# Side-chain swaps in a nanobody against a PqqD family protein

The target is a PqqD family protein from the Terrabacteria group.

Target sequence: MRIKQGFVMRDVAGQAVVIATGDASRDFHGMVKLNQTAAVVWHGVEEGLDVKAIAERLVAEYDVEAGRALADVGALLARMREQGFVED

Starting nanobody, numbered sequentially rather than by an antibody scheme: EVQLLESGGGEVQPGGSLRLSCAASGFTFGEFAMSWYRQAPGKQREWVSVITLLGDIDYAESVKGRFTISRDNAKNTLYLQMSSLRAEDTAVYYCAKHDGFFLKGDDYWGQGTLVTVKP

Modelled complex:
């Protein structure tokens, strides 16, 4: 799983946002704000981490239960795929 | 209305096996991560295993290699196959539906099924 070409995450005044660039901007308008958790997931995908490795980052950073972290990573990735931000 | 009904608990000798089931209704089962939790007498509820909507699976260290989580989306049923059971596995086991994704979402819980591993 990887970030689809044409989408980037940027820090705008302390806020993580996803924006479309190049040809992707024709079909996608505006910016999508990512909370801190979603930004961790986005970075993990950019780095090529698998789902469990991304969940481990959430556990370490937020001191949350491992099962909850993995559940949330799965839900976030499914939404990112549905929105067209990621590809297999 | 979300409903989760656990079954399959009972008494078992050490080293024995049980299969727990959780019948789910009131939501699109395949769209949500599901977990098993357990609570032993006098202890806090602890996470046992998760299966995500993408099919990723993980286990608590205490049960790895002995428990297997699975789901049947066509039957709206979550399973926990338990083997090599030990006295410390004695607990009420709960099925949980994970809702939300901000690490603090509201989960839905079943009534629980009691597993007793005789000393």
């Amino acid at each position: 799983m990887r970030i689809k070409q044409g989408f980037v995450m940027r820090d705008v005044a302390g806020q993580a946002v996803v924006i479309a660039t190049g040809d992707a901007s024709r079909d996608f308008h505006g910016m999508v704000k990512l909370n801190q958790t979603a930004a961790v997931v986005w970075h993990g995908v950019e780095e090529g981490l698998d789902v469990k490795a991304i969940a481990e980052r959430l556990v370490a950073e937020y001191d949350v239960e491992a099962g909850r972290a993995l559940a949330d990573v799965g839900a976030l990735l499914a939404r990112m795929r549905e929105q067209g931000f990621v590809e297999d | 209305e979300v409903q989760l009904l656990e079954s399959g608990g009972g008494e078992v000798q050490p080293g024995g096996s049980l299969r727990l089931s959780c019948a789910a209704s009131g939501f699109t089962f395949g769209e949500f991560a599901m977990s098993w939790y357990r609570q032993a007498p006098g202890k806090q509820r602890e996470w046992v295993s998760v299966i995500t909507l993408l099919g990723d699976i993980d286990y608590a260290e205490s049960v790895k290699g002995r428990f297997t989580i699975s789901r049947d989306n066509a039957k709206n049923t979550l399973y926990l196959q338990m083997s090599s059971l030990r006295a410390e596995d004695t607990a009420v086991y709960y099925c949980a539906k994970h809702d939300g994704f901000f690490l603090k979402g509201d989960d839905y819980w079943g009534q629980g099924t009691l597993v007793t591993v005789k000393p």

Every structure and binding outcome here comes from prediction, not measurement.

## CDR2 near target Leu70

Step 1 makes the swap V50S in the starting design, and predicted affinity is lower. The binder's Val50 rests against target Gly67 and Leu70, whereas the serine variant cannot be placed reliably. Serine is smaller and more polar, so it probably covers this nonpolar patch poorly.

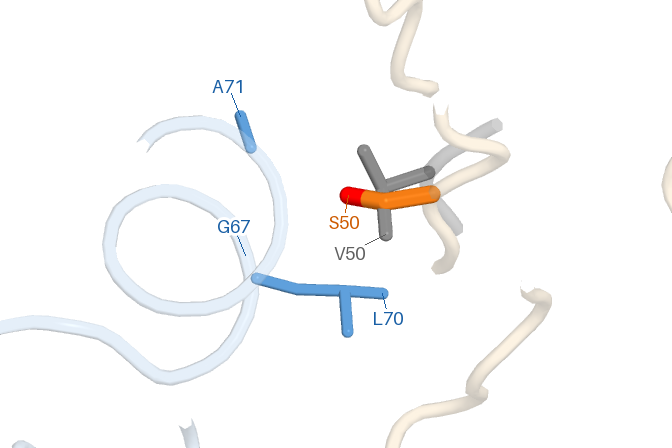
V50S beside target Gly67, Leu70 and Ala71, with the old side chain gray, the new one orange and target residues blue. Dashes in these pictures mark polar contacts in a single prediction; the text counts only contacts that most of the models share.

## CDR3 around target Asp72

Step 2 tries L103Y, which lowers predicted affinity. The binder's Leu103 nestles among target Thr37, Tyr62, Val64 and Asp72, with a backbone hydrogen bond to Asp72. Tyrosine trades these for a backbone hydrogen bond to target Arg68, and binder Phe102 leaves target Asn35. The ring may be too bulky for the space leucine fills.

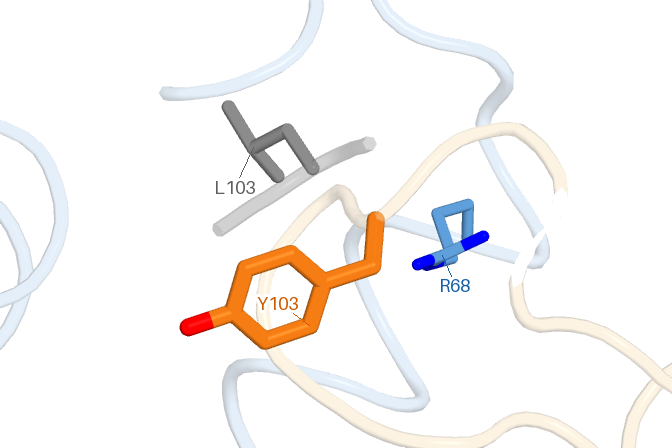
L103Y near target Arg68, with the old binder laid onto the new pose.

Step 3 pairs D56M in CDR2 with L103I, and predicted affinity is far lower. The swaps replace the binder's Asp56, which lies against target Val51, and move the branch point of residue 103 toward the backbone. No dependable pose emerges, and neither swap can be blamed alone.

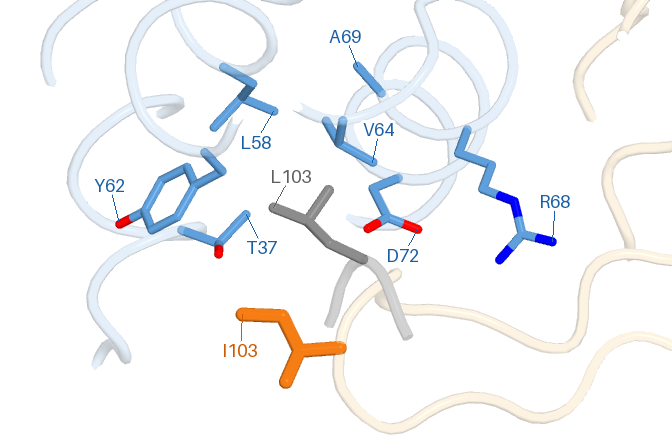
L103I among target Thr37, Leu58, Tyr62, Val64 and Asp72.

In step 4, G100N and K104I together give lower predicted affinity. The binder's Gly100 and Lys104 only graze the target. Asn100 reaches target Ala75, while Ile104 finds no lasting partner. Binder Phe102 moves from target Asn35 to Ala75 and Leu76, and binder Phe101 loses target Arg79. Either swap could be shifting the loop unfavorably.

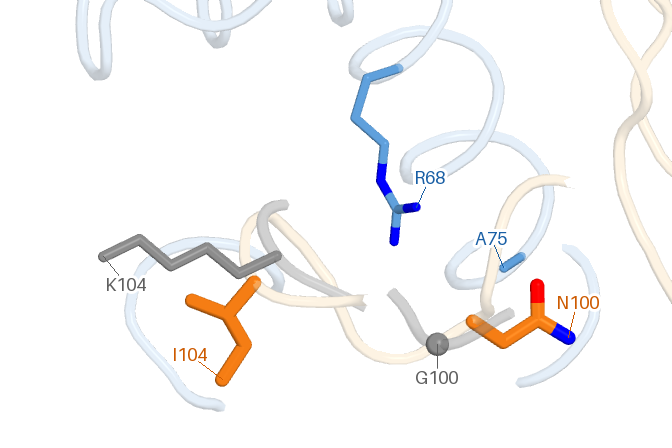
G100N and K104I with target Arg68 and Ala75.

## CDR2 from target Lys52 to Ala78

Step 5, I57L, leaves predicted affinity about the same. The binder's Ile57 makes a backbone hydrogen bond to target Lys52, whereas leucine merely brushes target Leu70. Binder Phe101 also loses target Arg79. These losses do not explain the level outcome, and the starting design remains the running best.

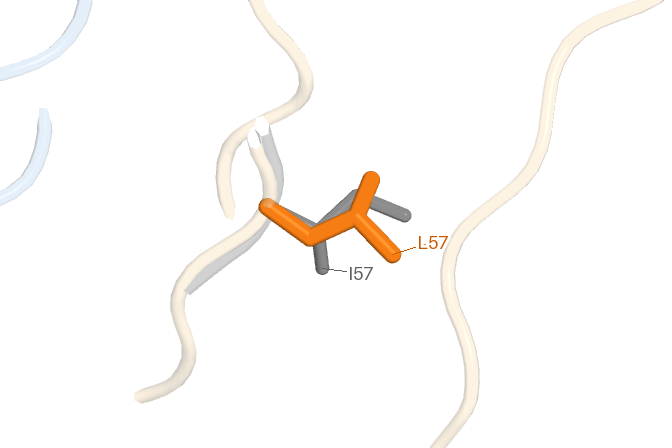
I57L, with no target residue close enough to draw.

With D58S in step 6, predicted affinity is far lower. The binder's Asp58 only skims target Lys52 and Leu70, yet the serine variant has no trustworthy pose. Such light contacts do not account for so large a drop.

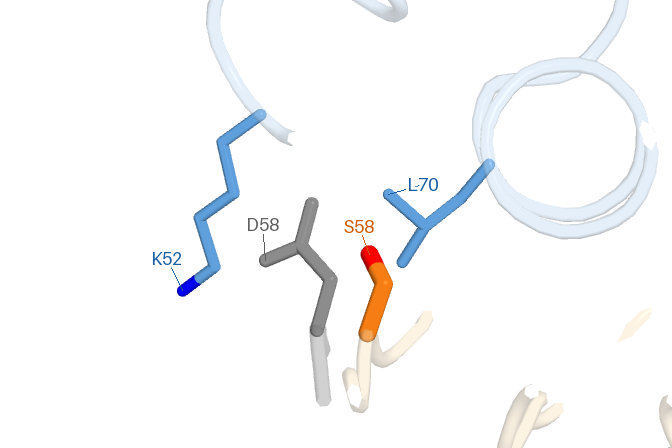
D58S beside target Lys52 and Leu70.

Step 7 makes the swap V50T. Predicted affinity is higher, and this becomes the running best. The binder's Thr50 keeps target Leu70 but loses Gly67, while binder Thr52 gains target Gly74. Binder Asp58 also approaches the like-charged target Glu56. Threonine has valine's branched shape, which serine lacks, so a hydroxyl seems acceptable here provided that shape remains.

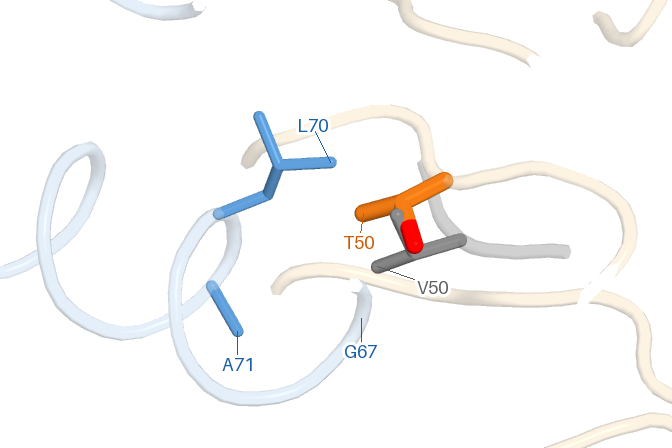
V50T with target Gly67, Leu70 and Ala71.

Step 8 adds D58L to the Thr50 design, and predicted affinity comes out lower. Leucine touches target Lys52 and Leu70 as aspartate does, and removes the charge near target Glu56. However, binder Leu54 loses target Leu77 and Ala78, which may outweigh any electrostatic relief.

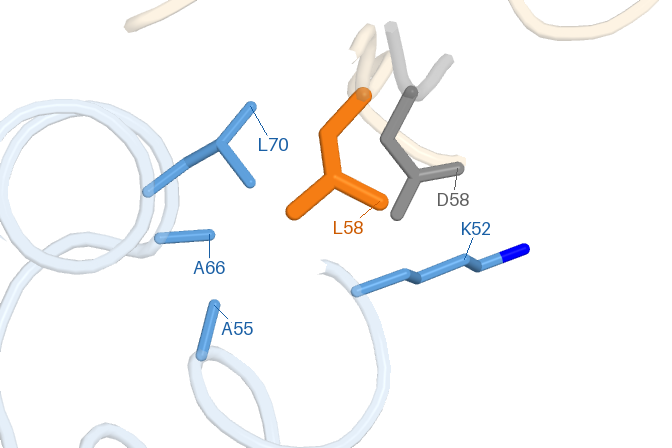
D58L among target Lys52, Ala55, Ala66 and Leu70.

For L53Q in step 9, predicted affinity is lower than in the running best. The binder's Leu53 lies over target Gly74 and Ala78, while glutamine hardly reaches target Gly74 and Ala75. These small residues leave a shallow, nonpolar stretch of helix that probably suits leucine better than an amide.

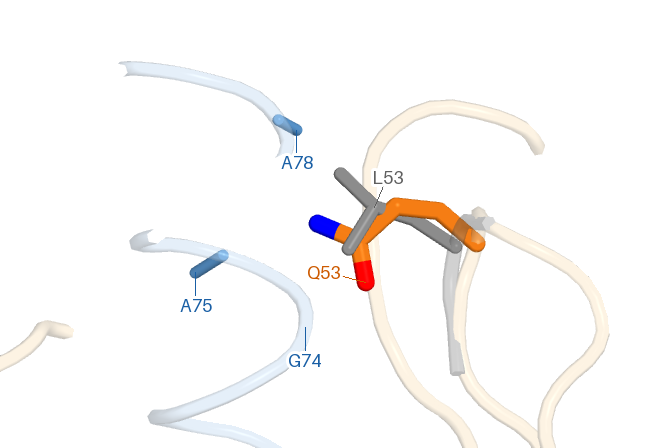
L53Q over target Gly74, Ala75 and Ala78.

## Both loops along the target helix

Step 10 tries F101E, with essentially unchanged predicted affinity. The binder's Phe101 leans on target Ala75, Leu76 and Arg79; glutamate instead makes a backbone hydrogen bond to target Arg68. Among other shifts, binder Leu53 gains target Ala75 and binder Leu103 loses target Tyr62. Gains and losses may cancel, and the swap is not kept.

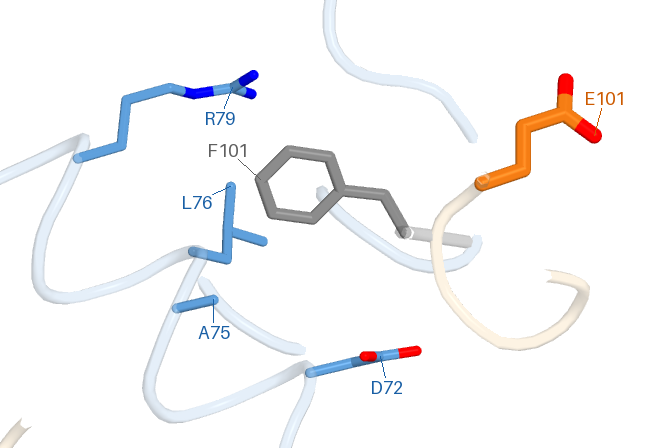
F101E near target Asp72, Ala75, Leu76 and Arg79.

Step 11 combines T52N and F101D, giving higher predicted affinity, and both join Thr50 in the running best. The binder's Asn52 retains target Gly74, adds contact with target Leu70 and hydrogen-bonds to that leucine's backbone. Binder Asp101 exchanges the ring's packing for a backbone hydrogen bond to target Arg68, despite sitting near the negative target Asp72. Since glutamate at 101 makes little difference, the asparagine is a plausible source of the gain, but no variant isolates it.

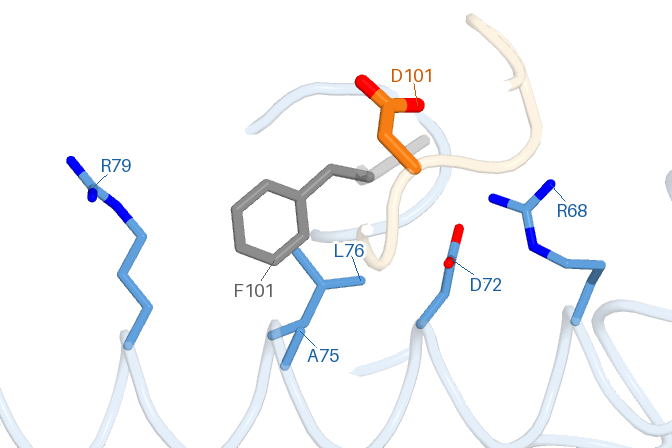
F101D with target Arg68, Asp72, Ala75, Leu76 and Arg79.

After D106N in step 12, predicted affinity is about level, and the running best stands. Either side chain only grazes target Arg68, so the charge at binder position 106 appears to matter little.

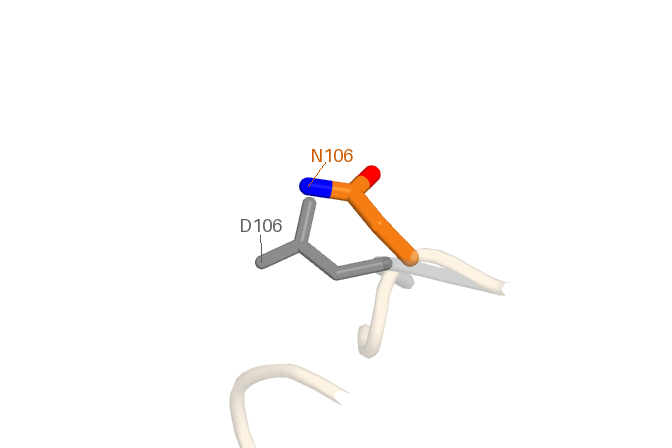
D106N, with no target residue near enough to show.

Step 13 tries D58L on the current running best, and predicted affinity stays about the same. The binder's Asp58 contacts target Lys52, and leucine adds target Leu70. Unlike in step 8, binder Leu54 loses nothing, which suggests that this swap's cost depends on the surrounding design. Aspartate stays.

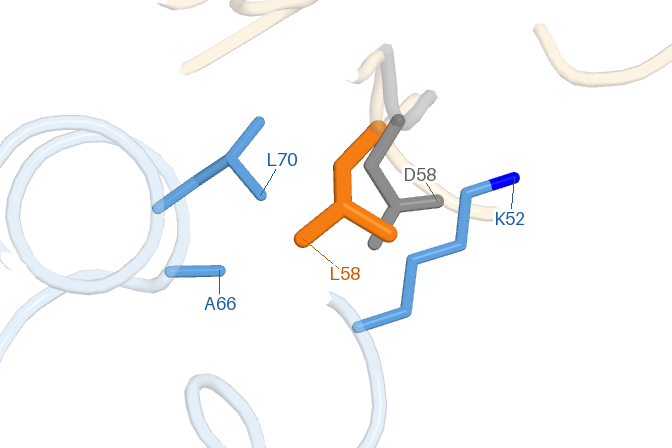
D58L beside target Lys52, Ala66 and Leu70.

Step 14, T50Y, sends predicted affinity far lower. The binder's Thr50 fits against target Gly67 and Leu70, while the tyrosine variant yields no reliable pose. A target glycine allows a close approach, likely leaving no room for a ring. With serine also disfavored, the site seems to need a compact, branched residue.

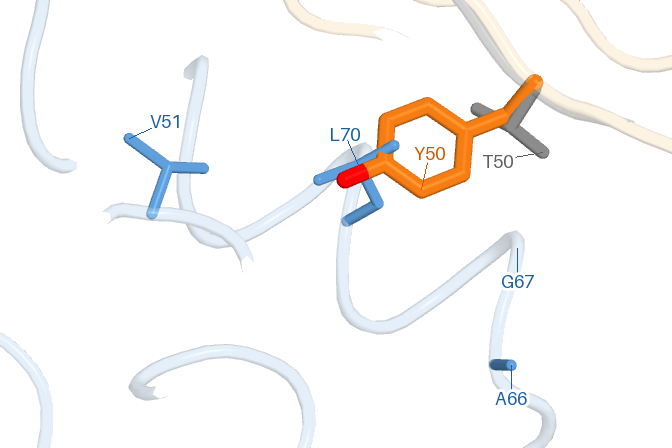
T50Y laid onto the earlier design's pose, near target Val51, Ala66, Gly67 and Leu70.

## CDR3 between target Asn35 and Arg79

Step 15 tests D101Y, and predicted affinity is little changed. Tyrosine gives up the backbone hydrogen bond to target Arg68, lies along target Ala75, Leu76 and Arg79, and hydrogen-bonds to Arg79. As in step 10, acidic and aromatic residues seem to offer comparable alternatives. The running best keeps Asp101.

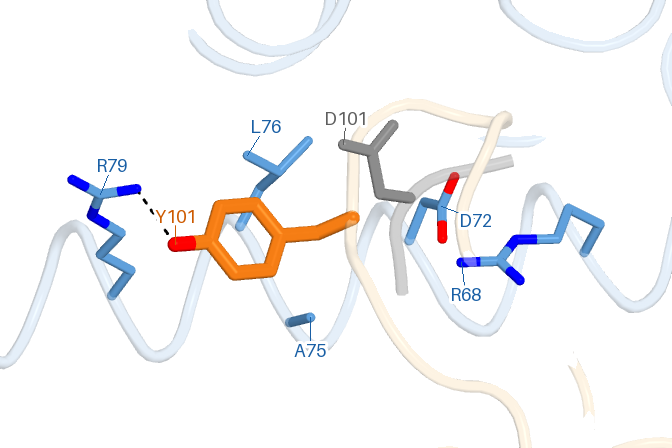
D101Y among target Arg68, Asp72, Ala75, Leu76 and Arg79.

With F102R in step 16, predicted affinity is higher, and the swap is carried forward. Beforehand, the binder's Phe102 contacts target Thr37, Tyr62, Val64, Arg68 and Asp72, largely the site that binder Leu103 holds in the starting design. Arginine keeps the backbone hydrogen bond to target Asp72 but rests on target Asn35. Binder Leu103 now reaches target Leu58, and binder Asp101 gains contact with target Leu76 and a salt bridge to target Arg79. Arginine forms no salt bridge itself, so it may help by letting its neighbors settle better.

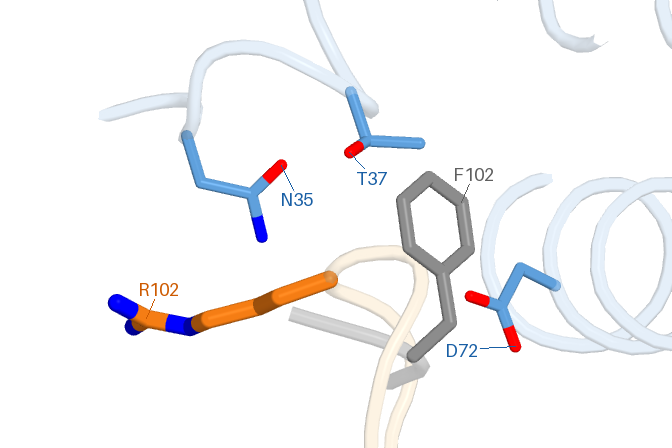
F102R near target Asn35, Thr37 and Asp72, with the old binder laid onto the new pose.

Step 17 makes D101S and R102Y together, and predicted affinity is lower. The binder's Ser101 has no persistent contact, forfeiting target Leu76 and the salt bridge to Arg79. Binder Tyr102 lies against target Asp72 and Leu76, without arginine's backbone hydrogen bond. Binder Leu103 loses target Leu58, and a new backbone hydrogen bond from binder Gly105 to target Arg68 apparently fails to compensate. The two swaps' effects cannot be separated, and neither is kept.

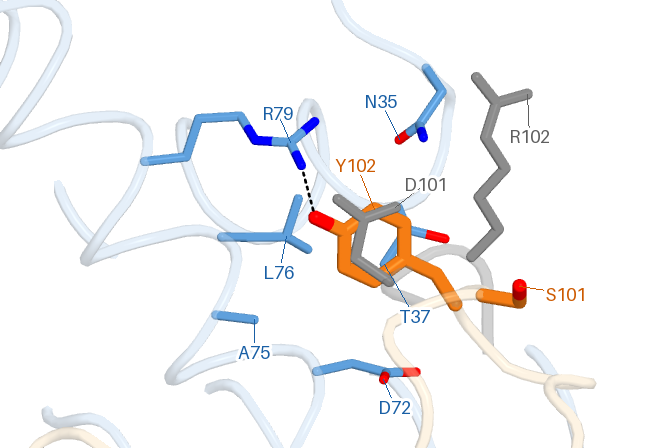
D101S and R102Y with target Asn35, Asp72, Leu76 and Arg79.

## The whole interface

The best design overall comes from step 16 and carries V50T, T52N, F101D and F102R. Its predicted affinity is far higher than the starting design's, and its interface is modelled with confidence.

Final sequence: EVQLLESGGGEVQPGGSLRLSCAASGFTFGEFAMSWYRQAPGKQREWVSTINLLGDIDYAESVKGRFTISRDNAKNTLYLQMSSLRAEDTAVYYCAKHDGDRLKGDDYWGQGTLVTVKP

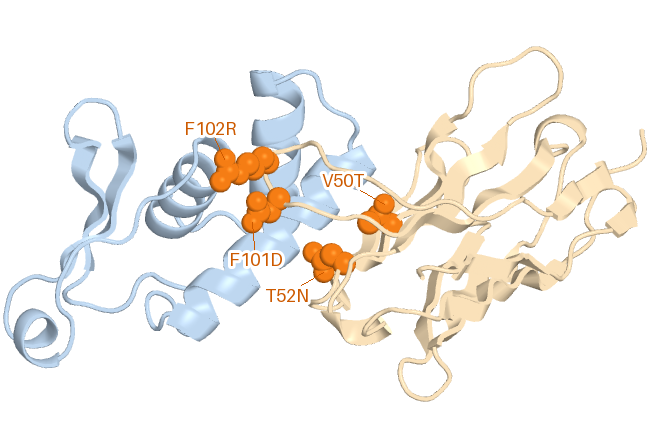
The final complex, with the target pale blue, the binder pale orange and side chains that differ from the start as orange spheres.

The predictions favor a binder that closely covers the target helix from Ala66 to Arg79. In CDR2, that means a compact, branched residue at 50, preferably threonine, against target Leu70, and leucines at 53 and 54 over target Gly74 and Ala78. Binder Asn52, favored together with Asp101, adds a hydrogen bond to the helix backbone.

In CDR3, they favor Leu103 in the pocket formed by target Thr37, Leu58, Tyr62, Val64 and Asp72, with binder Arg102 beside target Asn35. Binder position 101 accepts acidic or aromatic residues next to Phe102; next to Arg102, its aspartate pairs with target Arg79. The binder's Tyr37 and Trp47 meet target Glu65, its Ala33 and His98 meet target Ala71, and its Asp107 pairs with target Arg68, though no swap tests these positions.

The predictions argue against serine or tyrosine at binder position 50, glutamine at 53 and tyrosine at 103. They also favor leaving binder Asp58 alone: leucine brings no gain and serine a large predicted loss, so a residue with only light contacts is not necessarily free to change.